The target was a PucR family transcriptional regulator from Priestia megaterium, possibly a single domain of it.

Target sequence: MLLRQSAGFQENHDLLYHYEKLKEYDKKKELIETLTVYIEENGEGSTAAKKLFIHRNTLSYRLDRIQSITGKDPRKVKDLLELYVALLLSKIS

Starting minibinder sequence: NNEEEEEEDAALAPYLSEEERIERRAQRLQNRLFNRIAGLSGLEQFQALYGVVEEVVRQFPSLADDLAETKAEIARIVARLEAAQ

In silico complex, binder last:
């Protein structure tokens, strides 16, 4: 019982853990694509939304969903950096 | 749109803490620097990410503690990839 609880806390802090939760939830890869384009467009919401062919409000909703799933807010320096590291790691593994 | 974001920052400045102002400016710097990573591959991407963190901390020293663990993790990834060459 206690060991499983401790392992759960450790898994929640792993960089890849949060990204793998996103991949598992995101069957259509809609959120992964949104994150990728958001990074490519320098975190600029209006240009990212245009490239995705969606409204700015839809982009904001998707970034909120990424935050809800991962616990990481793509609009924050540390969190976006961590999400980007995880995204790149997934490509080499 | 950097000009709109800078105008918003100016309008919000009386209502934001210093920490919030630093965060917004650091985000714009980080995002701009991420643009230079897209054309790289593998090891080079992580080396460039390490450089991004160093530049953000250089311009915004108060973020050094917040970014220290992530910077160290990137360094470990670089070391592992270099050893695999």
């Amino acid at each position: 019982m206690l060991l499983r609880q401790s392992a759960g806390f450790q898994e929640n802090h792993d960089l890849l853990y949060h990204y793998e939760k996103l991949k598992e939830y995101d069957k259509k890869k809609e959120l992964i694509e949104t994150l990728t384009v958001y990074i490519e467009e320098n975190g600029e919401g209006s240009t990212a939304a245009k490239k995705l062919f969606i409204h700015r409000n839809t982009l904001s909703y998707r970034l909120d969903r990424i935050q809800s799933i991962t616990g990481k807010d793509p609009r924050k320096v540390k969190d976006l950096l961590e999400l980007y590291v995880a995204l790149l790691l997934s490509k080499i593994s | 749109n950097n000009e709109e974001e800078e105008e918003e920052d100016a309008a919000l400045a009386p209502y934001l803490s210093e920490e919030e102002r630093i965060e917004r400016r650091a985000q714009r710097l980080q995002n701009r620097l991420f643009n230079r990573i897209a054309g790289l591959s593998g090891l080079e991407q992580f080396q460039a990410l390490y450089g991004v963190v160093e530049e953000v901390v250089r311009q915004f020293p108060s973020l050094a503690d917040d970014l220290a663990e992530t910077k160290a993790e990137i360094a470990r990834i670089v070391a592992r990839l270099e050893a695999a060459q």

All structures and outcomes here were computed rather than measured, and real binding may differ from what the model predicted.

The first variant carried p.Ser41Pro, in a loop of the binder. Predicted binding was unchanged from the starting design. Neither the serine nor the proline kept a steady contact with the target. Proline restricts the backbone, but this loop apparently accommodated it without consequence for the interface. The starting design remained the incumbent.

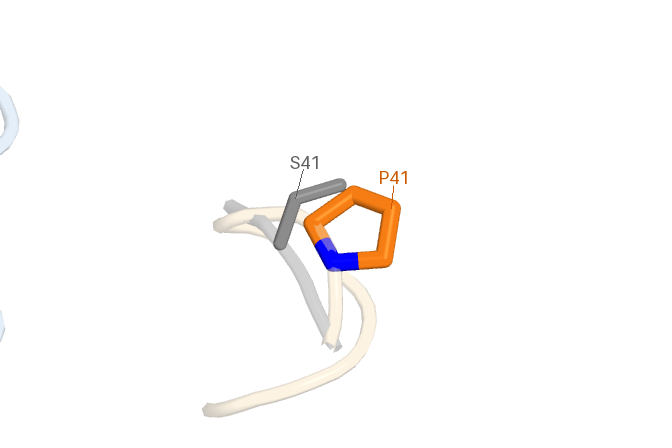
The p.Ser41Pro site, with the old binder laid onto the new pose, the old side chain in gray and the new one in orange; no target residue is near enough to be drawn in the blue used for the target. These views use one predicted model apiece and draw its polar contacts as dashes; the text counts only contacts that most of the models share.

Next came p.Asp66Glu in the binder's fourth helix, which performed on a par with the incumbent in silico. Asp66 had only grazed target Lys78, whereas the glutamate, longer by a methylene group, packed against it. An acid beside a lysine might look favorable, but the new contact was packing rather than a salt bridge and appeared to add little. The substitution was not kept.

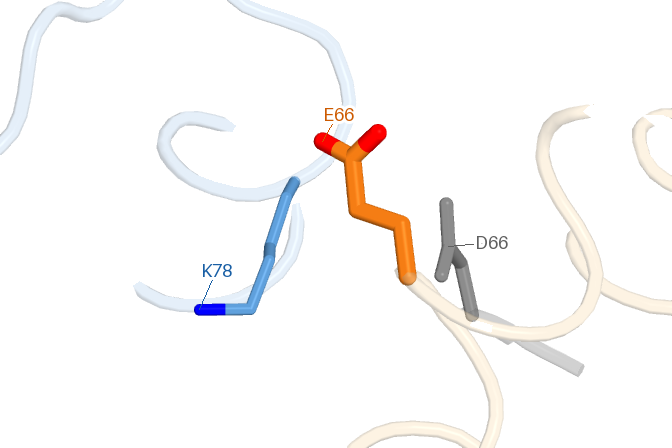
The p.Asp66Glu substitution beside target Lys78.

In the third helix, p.Phe46Leu left predicted binding about the same. Phe46 had rested on target Leu88 and Leu89, and the smaller leucine reached only Leu88. Elsewhere, binder Gln45 gained a hydrogen bond to target Tyr84, and binder Leu49 moved from target Leu88 to target Leu81. Binder Asn31 lost its packing on target Gly43, as did binder Ile37 on target Tyr84. The gains and losses may have cancelled, and an aromatic ring did not seem essential on this hydrophobic patch. Phe46 was retained.

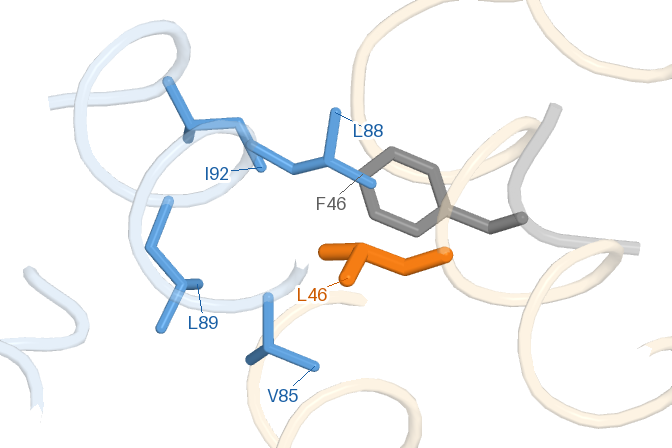
The p.Phe46Leu substitution with target Val85, Leu88, Leu89 and Ile92.

Position 66 was changed again with p.Asp66Phe, and the predicted effect was neutral. The ring packed on target Lys78, which the aspartate had hardly reached, while binder Asn31 lost contact with target Gly43 and binder Leu67 with target Val77. An acidic and an aromatic side chain had now both leaned on this lysine without benefit, suggesting that contact from position 66 counted for little. The incumbent stood.

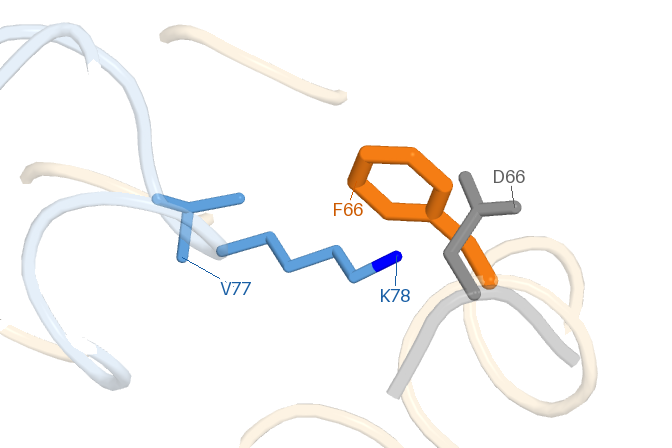
The p.Asp66Phe substitution with target Val77 and Lys78.

The variant p.Thr70Pro, in the fourth helix, came out ahead in the prediction. Thr70 had packed on target Leu81 and formed a hydrogen bond with target Glu82. Proline gave up that bond, kept the contact with Leu81 and added packing on target Lys78. Binder Leu49 also gained target Leu81 while leaving target Val85, and the contacts of binder Asn31 with target Gly43 and binder Ile37 with target Tyr84 disappeared.

Proline is usually costly within a helix because it lacks a backbone amide hydrogen. Here its compact, nonpolar ring may have suited the surface formed by the target's leucine and the hydrocarbon stem of its lysine better than threonine did. Most of the accompanying shifts had also occurred with p.Phe46Leu, so they were a less likely explanation. This variant became the incumbent, and Pro70 was carried forward.

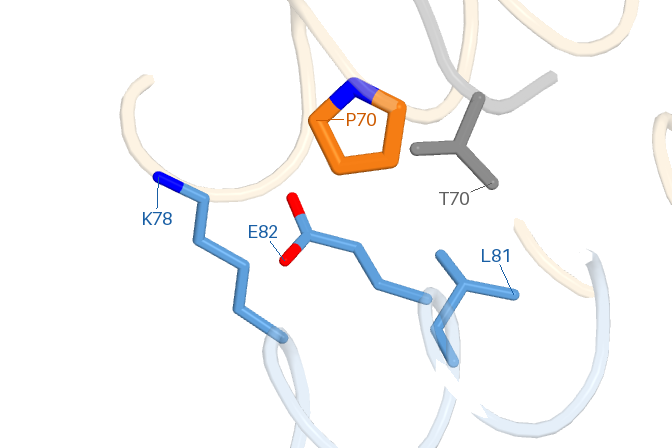
The p.Thr70Pro substitution with target Lys78, Leu81 and Glu82.

With p.Ala26Val in the second helix, predicted binding was sharply reduced. Ala26 had made only glancing contact with target Val77. The valine variant could not be placed on the target with confidence, so there were no reliable new contacts to compare. Binder Glu23, Gln27 and Gln30 all engaged Val77 in the starting design, and a branched side chain among them may have crowded that close approach. Valine is also less favorable in a helix than alanine. Both explanations remained conjecture, and Ala26 was kept.

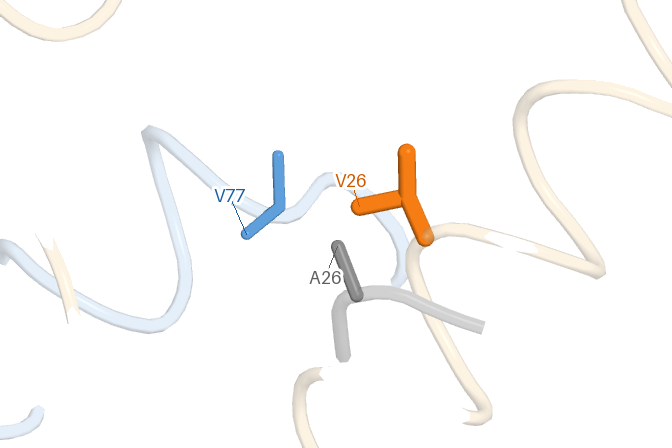
The p.Ala26Val substitution near target Val77.

Further along the second helix, p.Asn31Leu improved predicted binding. Asn31 had packed on target Asn42 and made a hydrogen bond to its backbone. Leucine could not form that bond, but it stayed against Asn42 and also reached target Ile39 and Leu80. Binder Phe34 had rested on the same hydrophobic residues from the start, so the leucine probably extended an existing nonpolar cluster, which appeared to be worth more than the lost hydrogen bond. The design with both Leu31 and Pro70 became the incumbent.

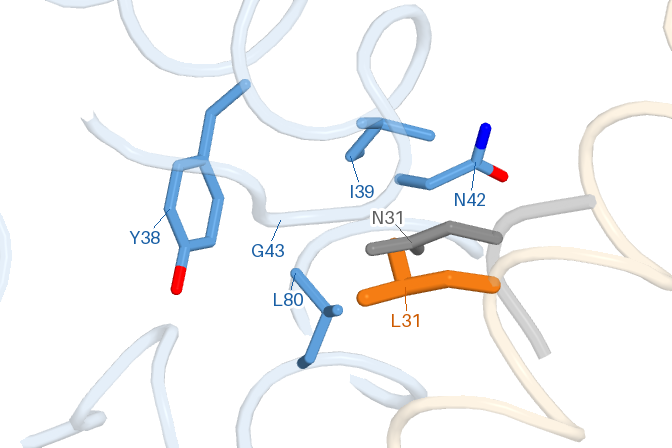
The p.Asn31Leu substitution with target Tyr38, Ile39, Asn42, Gly43 and Leu80.

A charge reversal in the fourth helix, p.Glu69Arg, had no appreciable predicted effect. Although it lay next to Pro70, Glu69 had no persistent contact with the target, and the long arginine side chain found none either. With no steady partner, the sign of the charge seemed not to matter. The substitution was not adopted.

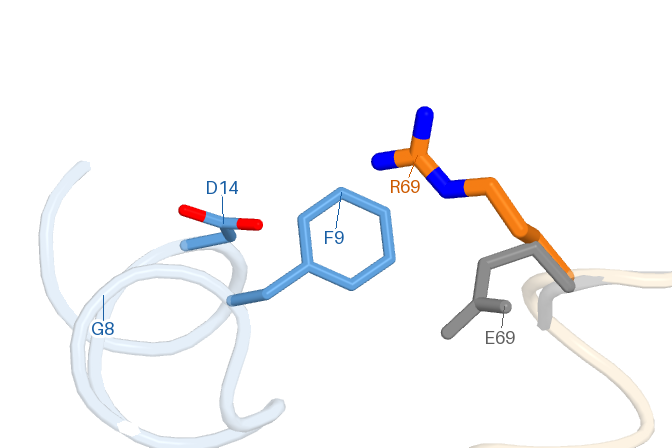
The p.Glu69Arg substitution with target Gly8, Phe9 and Asp14.

At the same position, p.Glu69Asp also came out level with the incumbent in the prediction. Aspartate kept the negative charge on a shorter side chain and, like glutamate, did not settle against the target. Taken with the arginine variant, this suggested a position that was indifferent to both length and charge. Glu69 stayed.

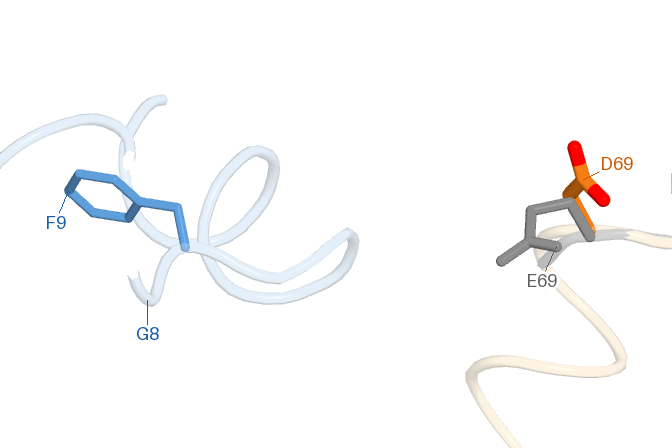
The p.Glu69Asp substitution with target Gly8 and Phe9.

Predicted binding was likewise unchanged by p.Glu23Asp, in the second helix. Glu23 had packed on target Lys76 and Val77 and formed a hydrogen bond with the Val77 backbone, and the aspartate reproduced all of this. A backbone amide at the start of a helix, where Val77 sat, often lacks a partner within its own chain, and a carboxylate is well suited to supply one. Either acid could apparently reach it. The incumbent was retained.

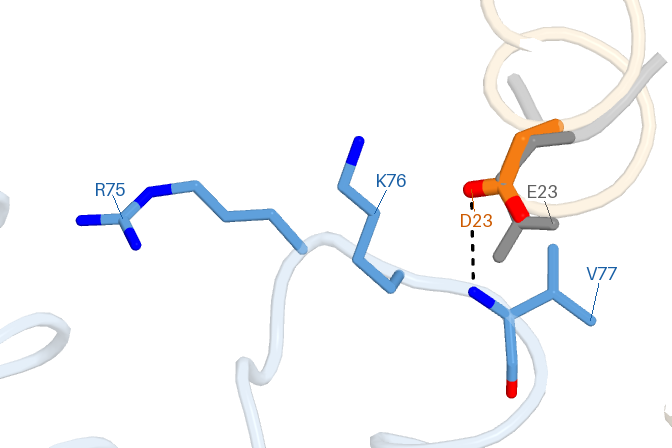
The p.Glu23Asp substitution with target Arg75, Lys76 and Val77.

The variant p.Arg76Lys, in the binder's fourth helix, neither outperformed nor underperformed in silico. In the incumbent, Arg76 packed on target Glu11 and formed a salt bridge with it. Lysine preserved the salt bridge but not the packing, and binder Gln27 lost its contact with target Leu80. The shared positive charge may have been enough to serve this glutamate, though no uncharged residue was tried to test the idea. Arg76 was kept.

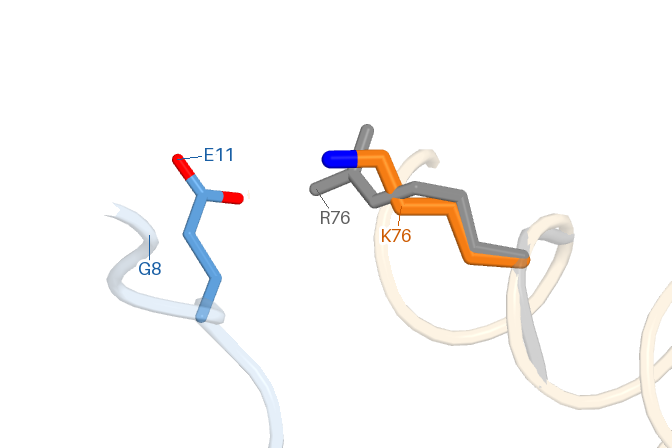
The p.Arg76Lys substitution with target Gly8 and Glu11.

For p.Asn35Ser, in the second helix, the predicted effect was negative. In the incumbent, Asn35 formed hydrogen bonds with the backbone of target Ile39 and Glu40, packed on Glu40, and also hydrogen bonded to target Asn42. Serine merely brushed Asn42. The asparagine amide can donate and accept hydrogen bonds, which suited this spot where a target helix gave way to a loop. The serine hydroxyl, though polar, was probably too close to its own backbone to reach the same partners. The variant was discarded.

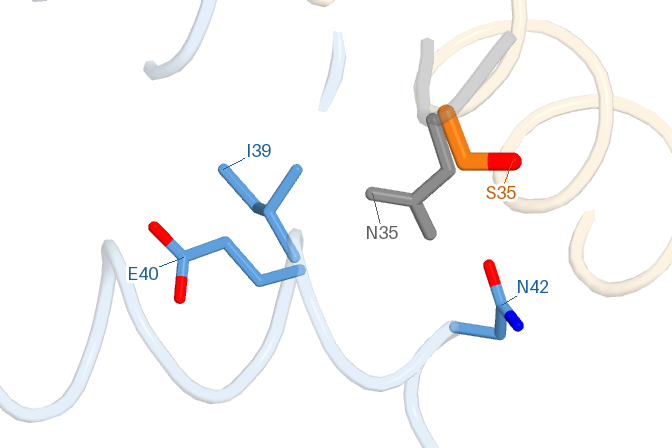
The p.Asn35Ser substitution with target Ile39, Glu40 and Asn42.

In the first helix, p.Glu8Phe made no real difference to predicted binding. Neither glutamate nor phenylalanine held a steady contact with the target. Removing an acid in the general vicinity of target Glu44 thus brought no evident benefit, and the ring found no target surface to cover. Glu8 remained.

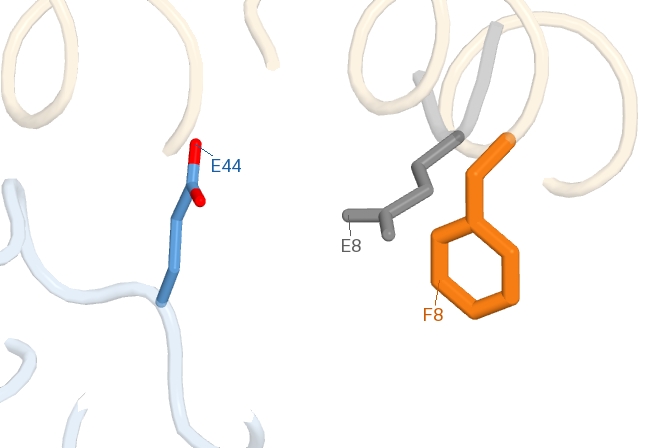
The p.Glu8Phe substitution with target Glu44.

Near the binder's C-terminus, p.Leu81Ile matched the incumbent in the prediction. Binder Leu81 had packed on target Ile92, and the isoleucine kept that contact while also reaching target Leu3. The two isomers were similarly hydrophobic, and the added contact at this end of the interface seemed to carry little weight. The substitution was not carried forward.

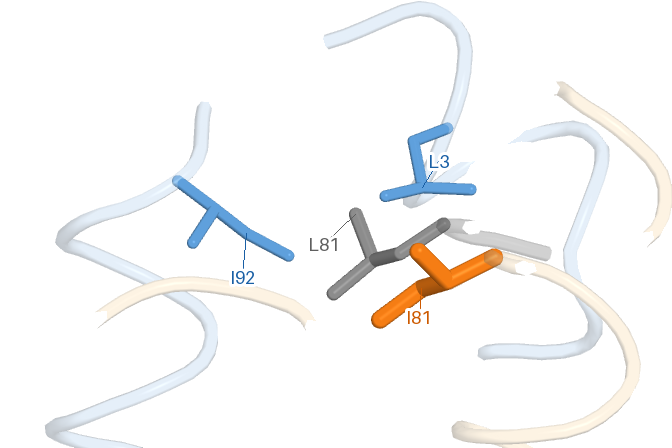
The binder substitution p.Leu81Ile with target Leu3 and Ile92.

Position 35 was revisited with p.Asn35Tyr, which underperformed in silico. Tyrosine packed on target Asn42 but made none of the asparagine's hydrogen bonds to target Ile39, Glu40 and Asn42, and the packing on Glu40 was gone too. Binder Leu31 also slipped from target Ile39 toward target Gly43. A smaller and a larger side chain had now both come out behind, and both had lost the same hydrogen bonds. That pointed to the particular reach and geometry of the amide as the likely requirement. Asn35 was retained.

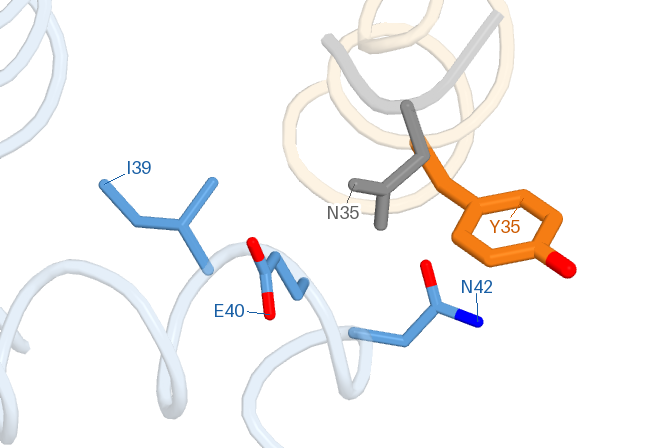
The p.Asn35Tyr substitution with target Ile39, Glu40 and Asn42.

With p.Glu73Tyr in the fourth helix, predicted binding held steady. Glu73 had only skimmed target Gly8, Glu11, Asn12 and Leu15. Tyrosine packed on target Phe9, Asn12, Val85 and Leu89, and binder Glu69 gained a salt bridge with target Lys78. An aromatic ring was a chemically reasonable match for that largely nonpolar surface, and the contacts did not explain why it brought no advantage. The incumbent was unchanged.

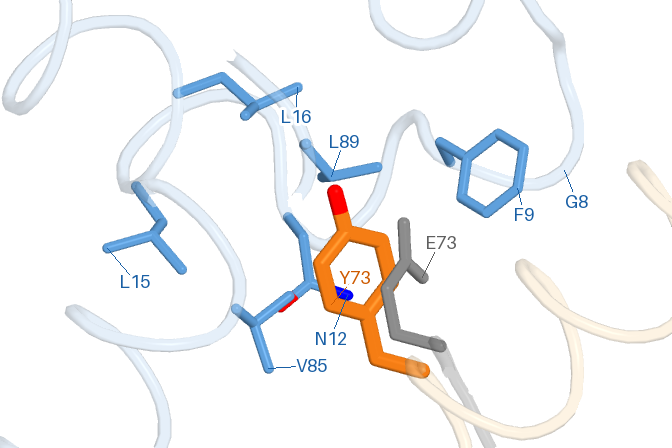
The p.Glu73Tyr substitution with target Gly8, Phe9, Asn12, Leu15, Leu16, Val85 and Leu89.

Also in the fourth helix, p.Leu63Lys was neutral in the prediction. Leu63 had lain at the limit of contact with target Val77, and the lysine packed against it. The hydrocarbon stem of lysine can lie along a nonpolar residue while its charged tip stays in solvent, which may be why the added charge was tolerated. Leu63 was kept.

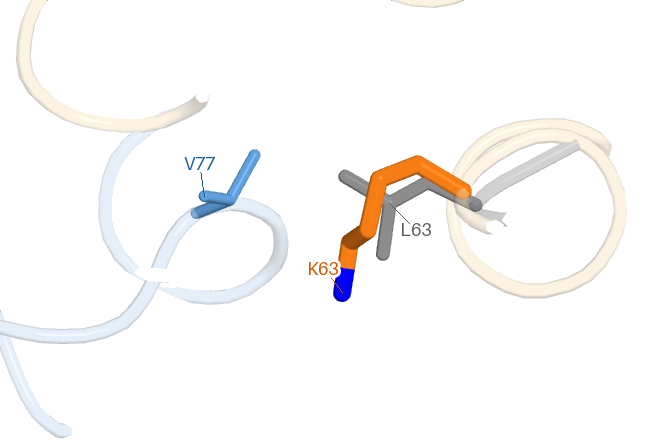
The p.Leu63Lys substitution beside target Val77.

The predicted effect of p.Gln45Ile, in the third helix, was negligible. Glutamine and isoleucine both packed on target Leu88. Unlike p.Asn31Leu, this exchange of an amide for a nonpolar side chain reached no new partner, which may explain why greater hydrophobicity alone did not help. Gln45 stayed.

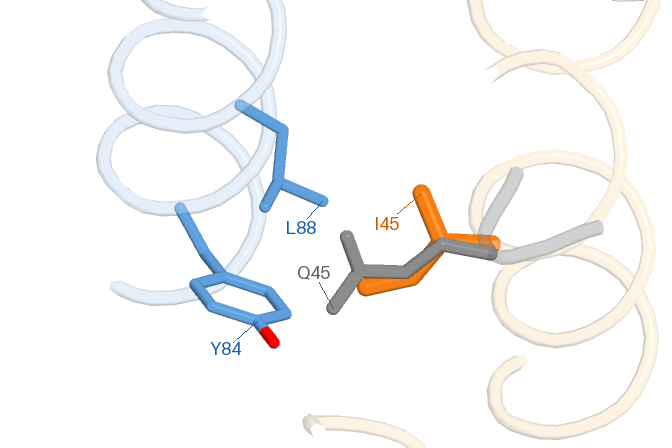
The p.Gln45Ile substitution with target Tyr84 and Leu88.

The variant p.Glu73Asn left predicted binding unchanged. The glutamate's faint contacts with target Gly8, Glu11, Asn12 and Leu15 dwindled to a light touch on Asn12. Acidic, aromatic and neutral polar side chains had all fared alike here, so position 73 appeared to have little influence. The substitution was not kept.

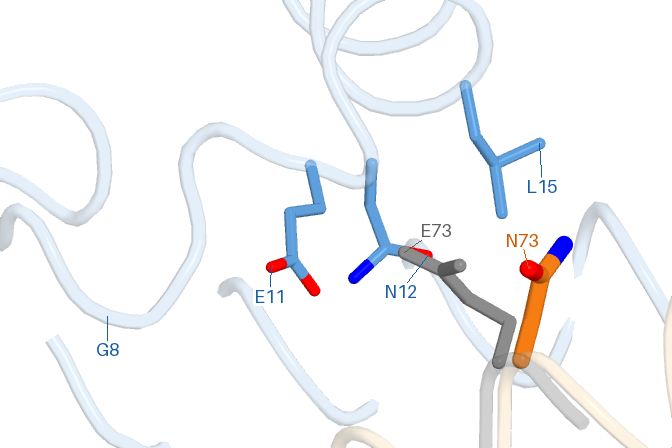
The p.Glu73Asn substitution with target Gly8, Glu11, Asn12 and Leu15.

The best design overall combined p.Thr70Pro and p.Asn31Leu. It came out far ahead of the starting design in the prediction, and its interface was modelled with confidence.

Final sequence: NNEEEEEEDAALAPYLSEEERIERRAQRLQLRLFNRIAGLSGLEQFQALYGVVEEVVRQFPSLADDLAEPKAEIARIVARLEAAQ

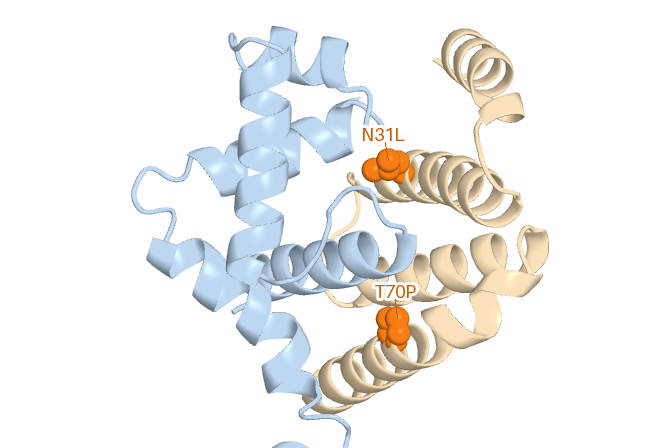
The whole final complex, with the target in pale blue, the binder in pale orange and the side chains that differ from the start, Leu31 and Pro70, as orange spheres.

Against this target, the predictions favored a broad nonpolar contact bordered by well-placed hydrogen bonds. Binder Leu31 and Phe34 together covered target Ile39 and Leu80, with Phe34 extending to target Leu81 and Tyr84. Proline was preferred to threonine at position 70, against target Lys78 and Leu81. Binder Phe46, Leu49, Val53, Leu67, Ile74, Ile77 and Leu81 supplied further hydrophobic packing along the target helix running from Val77 to Ile92. Of these, only positions 46 and 81 were varied, and each accepted another nonpolar residue.

Among the polar positions, the predictions favored asparagine at binder position 35, facing target Ile39, Glu40 and Asn42. Either acid served at position 23 against the backbone of target Val77, and either arginine or lysine at position 76 opposite target Glu11. Binder Gln27 and Gln30, which were not varied, hydrogen bonded to the backbone of target Pro74 and Val77, respectively.

The predictions argued against replacing Asn35 with serine or tyrosine, and most strongly against valine at position 26, where the small alanine beside target Val77 was best left alone. They gave no reason to pursue extra contacts from binder positions 63, 66, 73 or 81, greater hydrophobicity at position 45, or changes at positions 8, 41 and 69, which had no steady hold on the target.